Design review of a minibinder against a bacterial DUF721 domain-containing protein

The binder covered a mostly helical surface near the N-terminus of the target sequence, which came from a bacterial DUF721 domain-containing protein. Valine, leucine and isoleucine side chains made up much of this surface, with polar and charged residues among them. All structures and outcomes described here were computed, and none was checked by experiment.

Target sequence: MKRPYELGTVINKVLRDLHIEKKVYQSQALVVWNEAVGEKISKISKPERVVNGKLFVRVDSPGWRIELIHLKGSIIKRLNTRIGVDAITDIIFI

Starting binder, 64 residues: SRRRRRRRLRRNQRRFIRSYRRGDEDAIESDLRDLLRTAAGGADDYEEGAEFFLETLKIVRRQQ

Modelled complex:
Amino acid sequence: MKRPYELGTVINKVLRDLHIEKKVYQSQALVVWNEAVGEKISKISKPERVVNGKLFVRVDSPGWRIELIHLKGSIIKRLNTRIGVDAITDIIFI
Amino acid sequence: SRRRRRRRLRRNQRRFIRSYRRGDEDAIESDLRDLLRTAAGGADDYEEGAEFFLETLKIVRRQQ
């Protein structure tokens, strides 16, 4: 522990007190998607919601959907690294 | 000092929790910004984190 009251520590306490910590971290996946996947993928995909750690992403291109299925594991790691916790366990392409 | 900063942090935490529970959207935003500013020691860099967190909270609140 580096400091007693870092920015993340203060926010986490508040989120726990409000009983929304898990939902907030899971929902951050929607906010960081474009950064995690980069410009090309962000243009052909739209993250829509998170349910129980599963991120639902709309992809209108069948070819890109096939490509993204192969990249699923690496995308999950990028999302969770940016979130700071293992919030996302799966991605469902719709 | 560190003791004064801790007292401000606790006060701002309680204030934000009250506005969040009350559902006062304008107060939620201003109270969150005050909380984050106090936690960051007044540095301008907190603003990007605040915008990401506010955007996330809007998503969470819409789902409730």

Three binder helices met this surface. On helix 1, L9, Q13, F16, I17, Y20 and R21 lay along the target from V10 to I20. On helix 2, L35 and L36 met target I11. On helix 3, F52, F53, E55, T56, I59 and V60 covered target I11, L15 and the stretch from K23 to V31. Each round made one or two swaps in the incumbent, the best binder up to that point, and was judged against it.

Round 1. R21F was predicted to reduce affinity sharply. Binder R21 had rested against target L18 and hydrogen-bonded to the backbone of target D17. Phenylalanine kept the nonpolar contact but had no side-chain donor for the bond, which probably accounted for the loss. A new contact between binder A39 and target V10 did not compensate, and the starting design stayed.

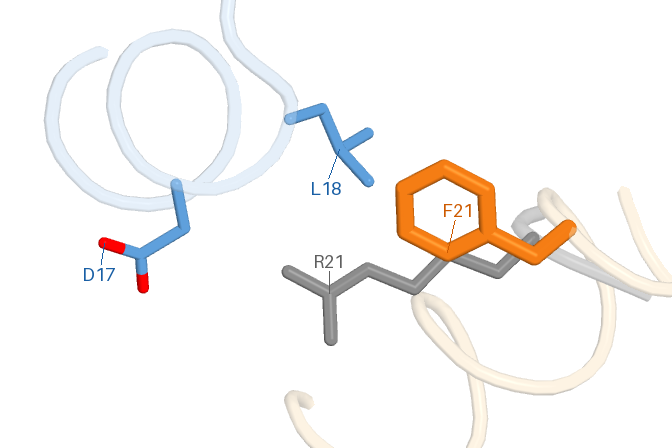
R21F beside target D17 and L18, with the old side chain in gray, the new one in orange and target residues in blue. Dashes in these pictures mark polar contacts in a single prediction; the text goes by what most predictions agree on, which may be fewer bonds.

Round 2. Engineered into the incumbent, F52L and F53L greatly loosened predicted binding and were dropped. Binder F52 had covered target V31, while F53 had spanned target I11, L15 and V24. The variant could not be placed reliably on the target. Leucine is hydrophobic but smaller, so the reach of one or both rings may have mattered.

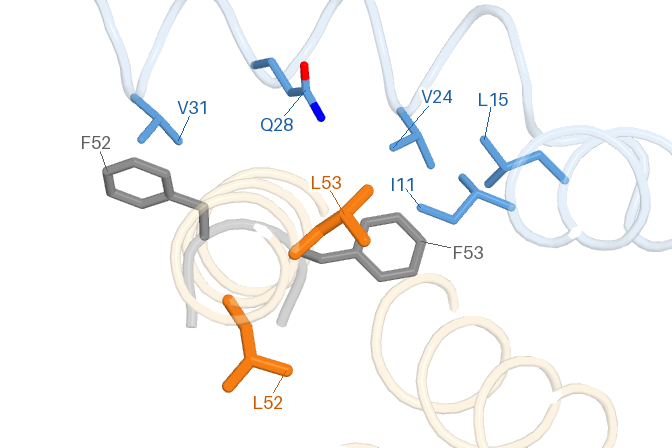
F52L and F53L with target I11, L15, V24, Q28 and V31.

Round 3. With Q13F and T56F, the binder appeared in the prediction to hold the target far less tightly, and neither swap was kept. Binder Q13 had lain against target V10 and V14, and T56 among target V24, S27 and Q28. No dependable pose emerged. A ring may have overfilled the space that threonine occupied, although either swap could have been responsible.

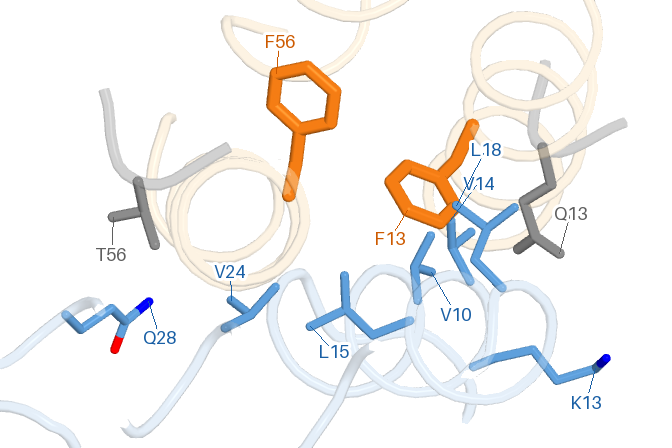
Q13F and T56F laid onto the earlier pose, with target V10, V14, V24 and Q28 among the residues drawn.

Round 4. The variant with Y20M and T56Y was computed to be a much looser binder and was discarded. Binder Y20 had covered target L18 and I20, but the new pose was too uncertain to show what methionine did there. This was a second poor result with an aromatic at binder position 56, consistent with crowding near target V24, S27 and Q28, though again not isolated.

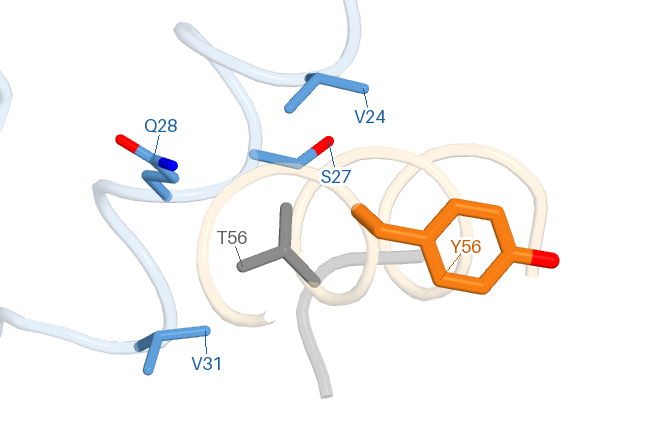
T56Y laid onto the earlier pose, with target V24, S27, Q28 and V31.

Round 5. I17L with E55I was predicted to reduce affinity, so the incumbent stood. Binder L17 kept the contact with target L18 and added target D17, whereas I55 only grazed target V31, against which the glutamate had packed. Binder Q13 traded target V10 for K13, and binder A39 picked up target V10. Making position 55 more hydrophobic had not improved its packing, but the cost could not be assigned to one swap.

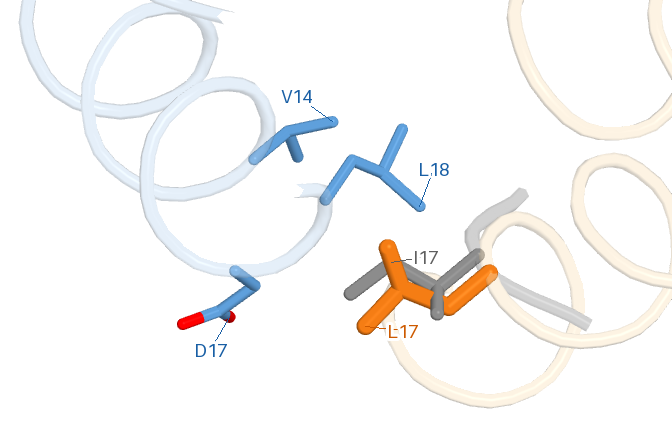
I17L with target V14, D17 and L18.

Round 6. Introduced alone, L57R greatly loosened modelled binding and was rejected. Binder L57 had only brushed target I20 and V24, yet the arginine variant had no reliable pose. Such light contact did not explain so large an effect. A charge may have been poorly tolerated beside these nonpolar residues, or the leucine may have supported the binder's own fold.

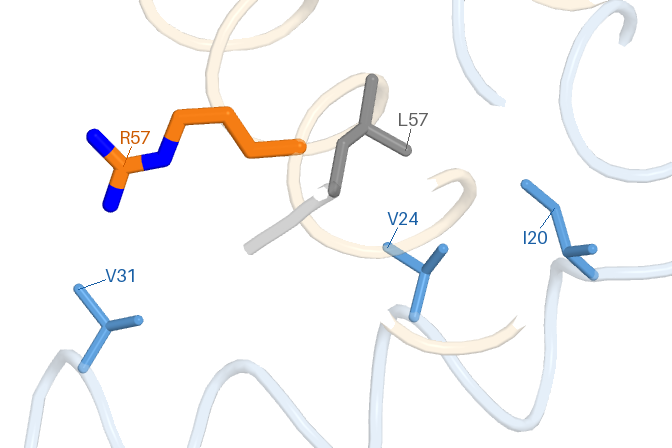
L57R laid onto the earlier pose, with target I20, V24 and V31.

Round 7. With Q13R and Y20F, the binder was expected to bind less tightly, and the pair was set aside. Binder R13 kept target V14 but left V10 and lay close to target K13, where two positive charges plausibly repelled each other. Binder F20 covered target L18 and I20 as tyrosine had, and binder A39 gained target V10. The contacts thus cast more suspicion on the arginine.

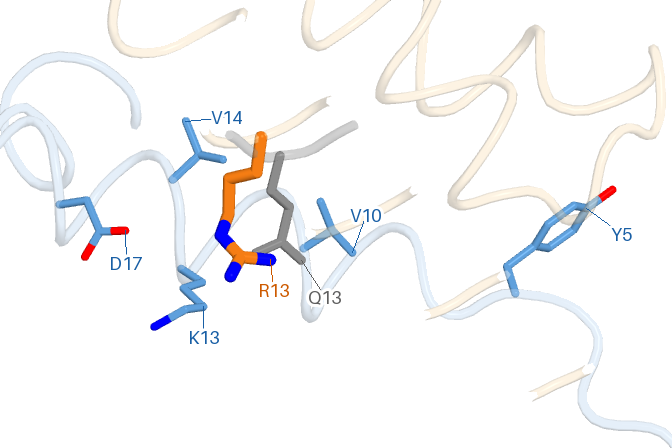
Q13R with target Y5, V10, K13, V14 and D17.

Round 8. The L57F and Q64S variant came out much looser than the incumbent in the prediction and was not kept. Both original residues had been peripheral, with binder L57 skimming target I20 and V24, and the terminal Q64 skimming target I20 and K23. The variant could not be positioned with confidence, and the contacts offered no clear cause.

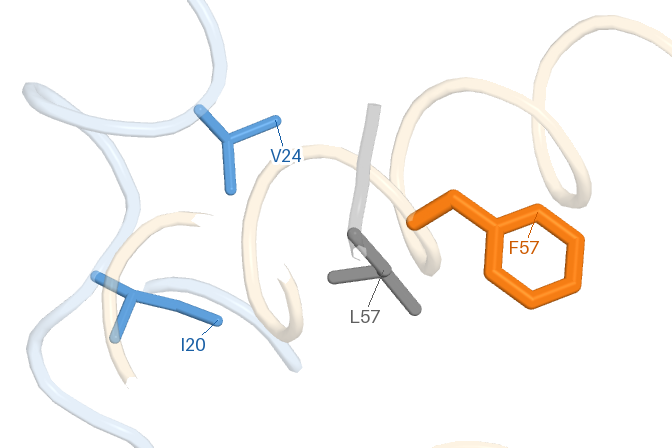
L57F laid onto the earlier pose, with target I20 and V24.

Round 9. L36F with T56V was predicted to enhance affinity, and this variant became the incumbent. Binder F36 kept target I11 and reached target L7 as well. Binder V56 met the same target residues as threonine, V24, S27 and Q28, with a methyl in place of the hydroxyl. A salt bridge also formed between binder R5 and target E6. Wider coverage at 36 and a less polar side chain of similar shape at 56 could both have helped.

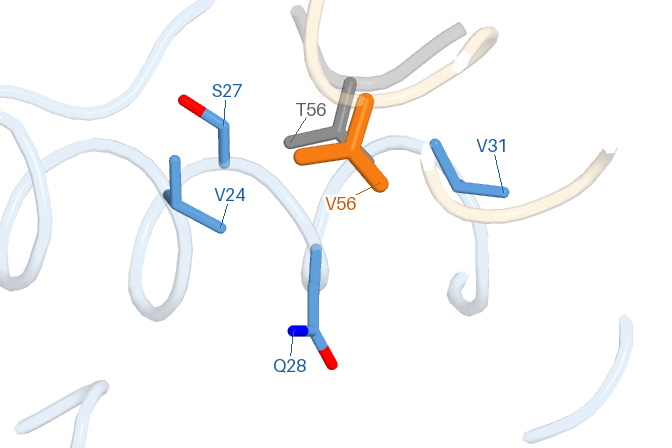
T56V with target V24, S27, Q28 and V31.

Round 10. Built into that incumbent, F16L and F52Y tightened predicted binding, and both were carried forward. Binder L16 maintained the contact with target V14. Binder F52 had by then been lying against target Q28, V31 and V32. Tyrosine retained these, reached target P4 and hydrogen-bonded to target Q28. Adding a polar bond while keeping the ring was a plausible source of the gain, though F16L may have contributed.

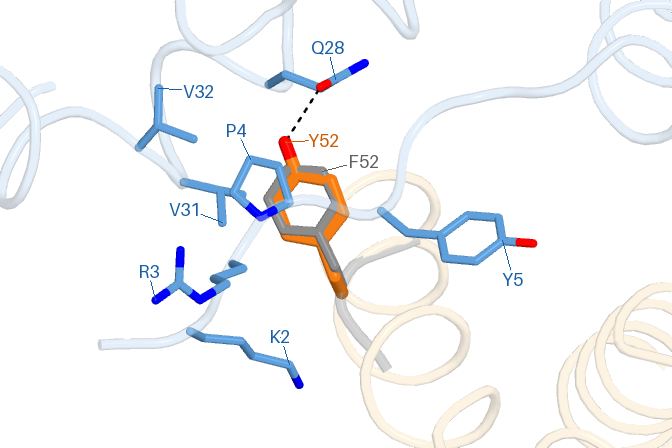
F52Y with target residues including P4, Q28, V31 and V32.

Round 11. With Q13M and I59F, the modelled binder held the target far less tightly, and the incumbent remained. Binder Q13 had touched target V10 and V14 and hydrogen-bonded to the V10 backbone, while I59 had rested on target S27 and L30. The variant took a different pose in which neither new residue made a lasting contact. Loss of the amide, extra bulk at 59, or both may have displaced it.

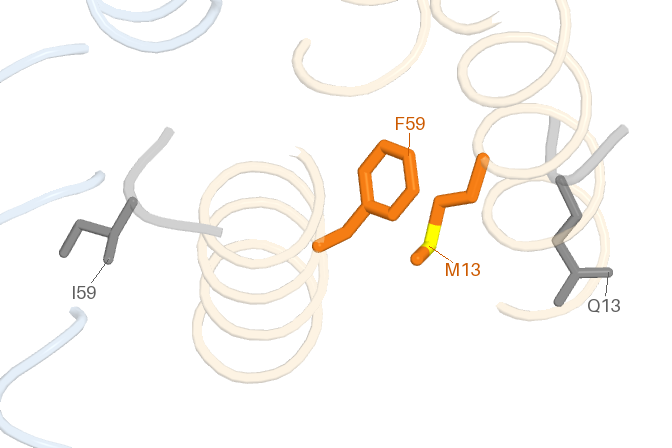
Q13M and I59F, with the old binder laid onto the variant's pose.

Round 12. The single swap F53Y gave a binder predicted to be tighter, which became the new incumbent. Binder F53 had contacted target L7, I11, L15 and V24, whereas tyrosine retained only I11. Binder V56 gained target V31, and binder Q13 moved its packing from target V10 to K13. The gain belonged to this swap, but the contacts did not explain it, since the ring touched fewer residues and showed no hydrogen bond to the target.

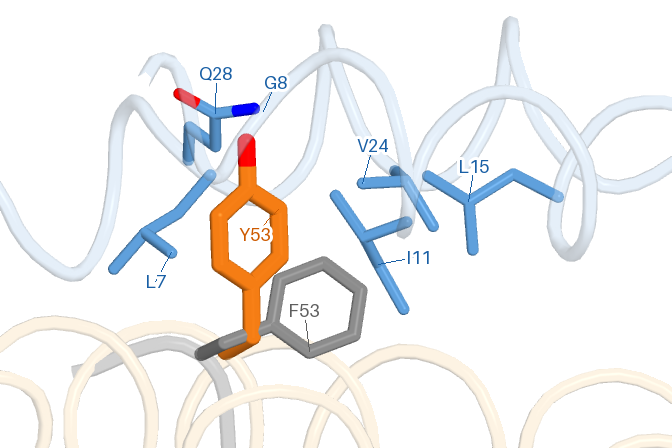
F53Y with target L7, G8, I11, L15, V24 and Q28.

Round 13. L35F with L57M was computed to reduce affinity and was dropped. Binder F35 added target V14 to the existing V10 and I11 contacts. Binder M57 grazed only target L15, where leucine had also brushed I20 and V24. Binder Y53 regained target V24, and binder Q13 switched its hydrogen bond from the target V10 backbone to target D17. The added packing may have come at the expense of a better arrangement nearby.

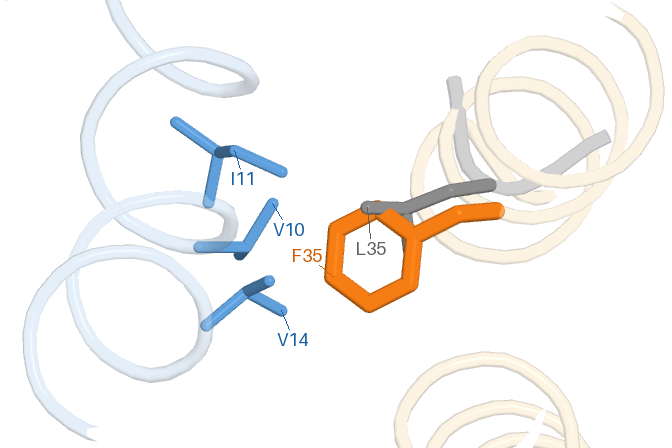
L35F with target V10, I11 and V14.

Round 14. Engineered into the incumbent, R21F and G41V loosened predicted binding and were not retained. As in round 1, binder F21 stayed on target L18 but lost the bond to the target D17 backbone, supporting the inference that this bond mattered. In a binder loop, V41 made only glancing contact with target E6. Binder Q13 regained packing against target V10, while binder L35 lost target I11.

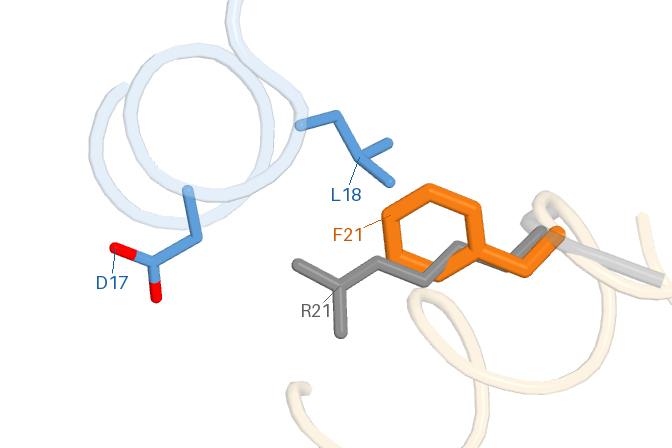
R21F with target D17 and L18.

Round 15. With Y20V and G49W, the binder was predicted to bind about as tightly as before, and the incumbent was kept. Binder V20 held target L18 but lost target I20. Binder G49 had made no consistent contact, whereas tryptophan lay across target M1, K2, R3, P4 and L7 and hydrogen-bonded to the K2 backbone. Binder F36 also gained target V10, and binder E48 target M1. A gain at 49 may have offset a loss at 20, or both may have mattered little.

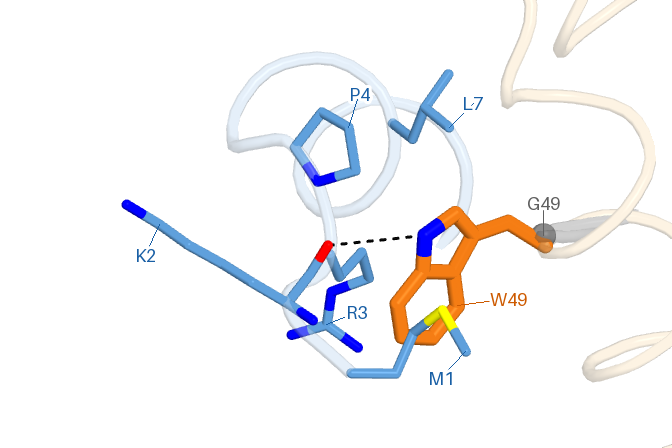
G49W with target M1, K2, R3, P4 and L7.

Round 16. The I59W variant was computed to be far looser than the incumbent and was rejected. Binder I59 had sat against target S27 and L30, but tryptophan found no stable contact. The pose shifted, and binder Q13 lost target K13. This single swap suggested that a large ring fitted poorly at 59, which may also have contributed in round 11.

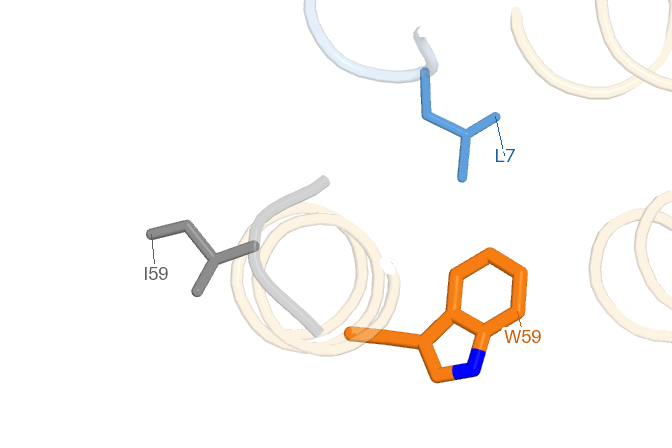
I59W with target L7, the old binder laid onto the variant's pose.

Round 17. Q13M with I17L was predicted to reduce affinity greatly, leaving the incumbent in place. Binder Q13 had bonded to the target V10 backbone and touched target K13 and V14, while I17 had met target V14, D17 and L18. No trustworthy pose was obtained. Methionine could not donate that bond and leucine branched differently, so either might have disturbed helix 1 at the interface.

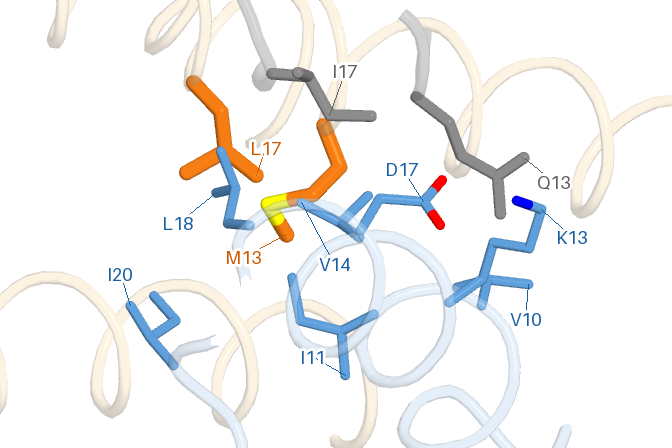
Q13M and I17L laid onto the earlier pose, with target residues including V10, K13, V14, D17 and L18.

Round 18. Placed in the incumbent, Q13A and L16V sharply loosened modelled binding and were discarded. Both original binder residues had contacted target V14, and the variant's placement was too uncertain to read. Shortening the two together probably left that valine less covered, and alanine also removed the amide that had bonded to the target V10 backbone.

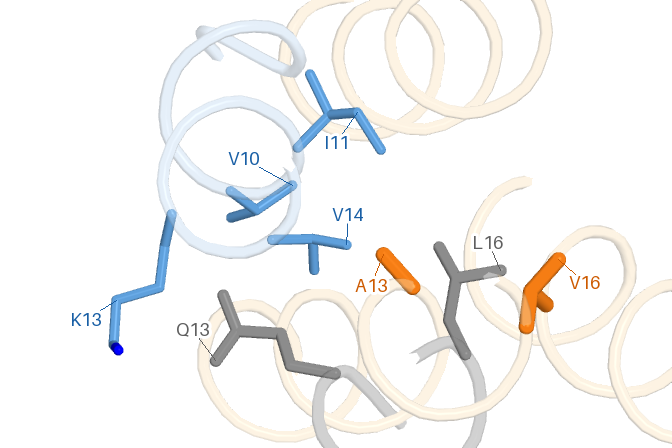
Q13A and L16V laid onto the earlier pose, with target V10, I11, K13 and V14.

Round 19. The variant with R21N and A43I was expected to bind much more loosely and was not adopted. Binder R21 had engaged target D17 and L18, and binder A43, in a loop, had just reached target P4. The variant settled in another pose, with neither new side chain in sustained contact. Asparagine may have been too short to replace arginine's hydrogen bond, although the bulkier loop residue could also have interfered.

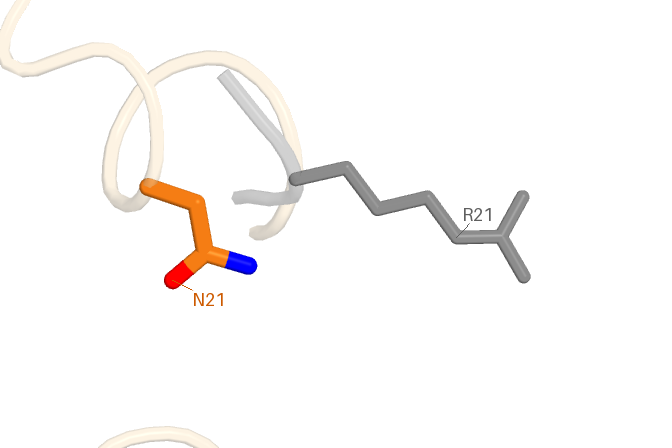
R21N, with the old binder laid onto the variant's pose.

The best design overall was the one from round 12, carrying F16L, L36F, F52Y, F53Y and T56V. It was predicted to bind far better than the starting design, and its interface was modelled with confidence.

Final binder: SRRRRRRRLRRNQRRLIRSYRRGDEDAIESDLRDLFRTAAGGADDYEEGAEYYLEVLKIVRRQQ

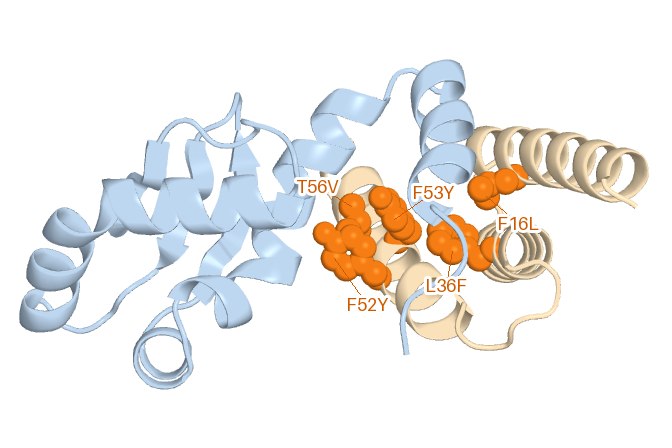
The whole final complex, with the target in pale blue, the binder in pale orange and the side chains that differ from the start as orange spheres.

The predictions favored close nonpolar packing along the target's helices, supported by a few hydrogen bonds. On binder helix 1, they favored glutamine at 13 and arginine at 21, which bonded to the backbone of target V10 and D17. Every variant that replaced either fared worse, although Q13 was never changed alone. Binder L16, I17 and Y20 supplied hydrophobic cover for target V14, L18 and I20. On helix 2, the preferred set was leucine at 35, phenylalanine at 36 and alanine at 39, over target L7, V10 and I11.

On helix 3, the predictions favored tyrosines at 52 and 53, the first bonding to target Q28 and the second resting on target I11. Beyond these they favored compact branched side chains, with binder V56, I59 and V60 joining E55 along the target from K23 to V31. They disfavored tryptophan at 59 and arginine at 57, each tested alone. On the weaker evidence of paired swaps, they also disfavored rings at 56, phenylalanine at 59, other replacements for L57, leucines at both 52 and 53, and a positive charge facing target K13. Extra contacts did not by themselves improve predicted binding, and the best design arose from modest changes that preserved both backbone hydrogen bonds.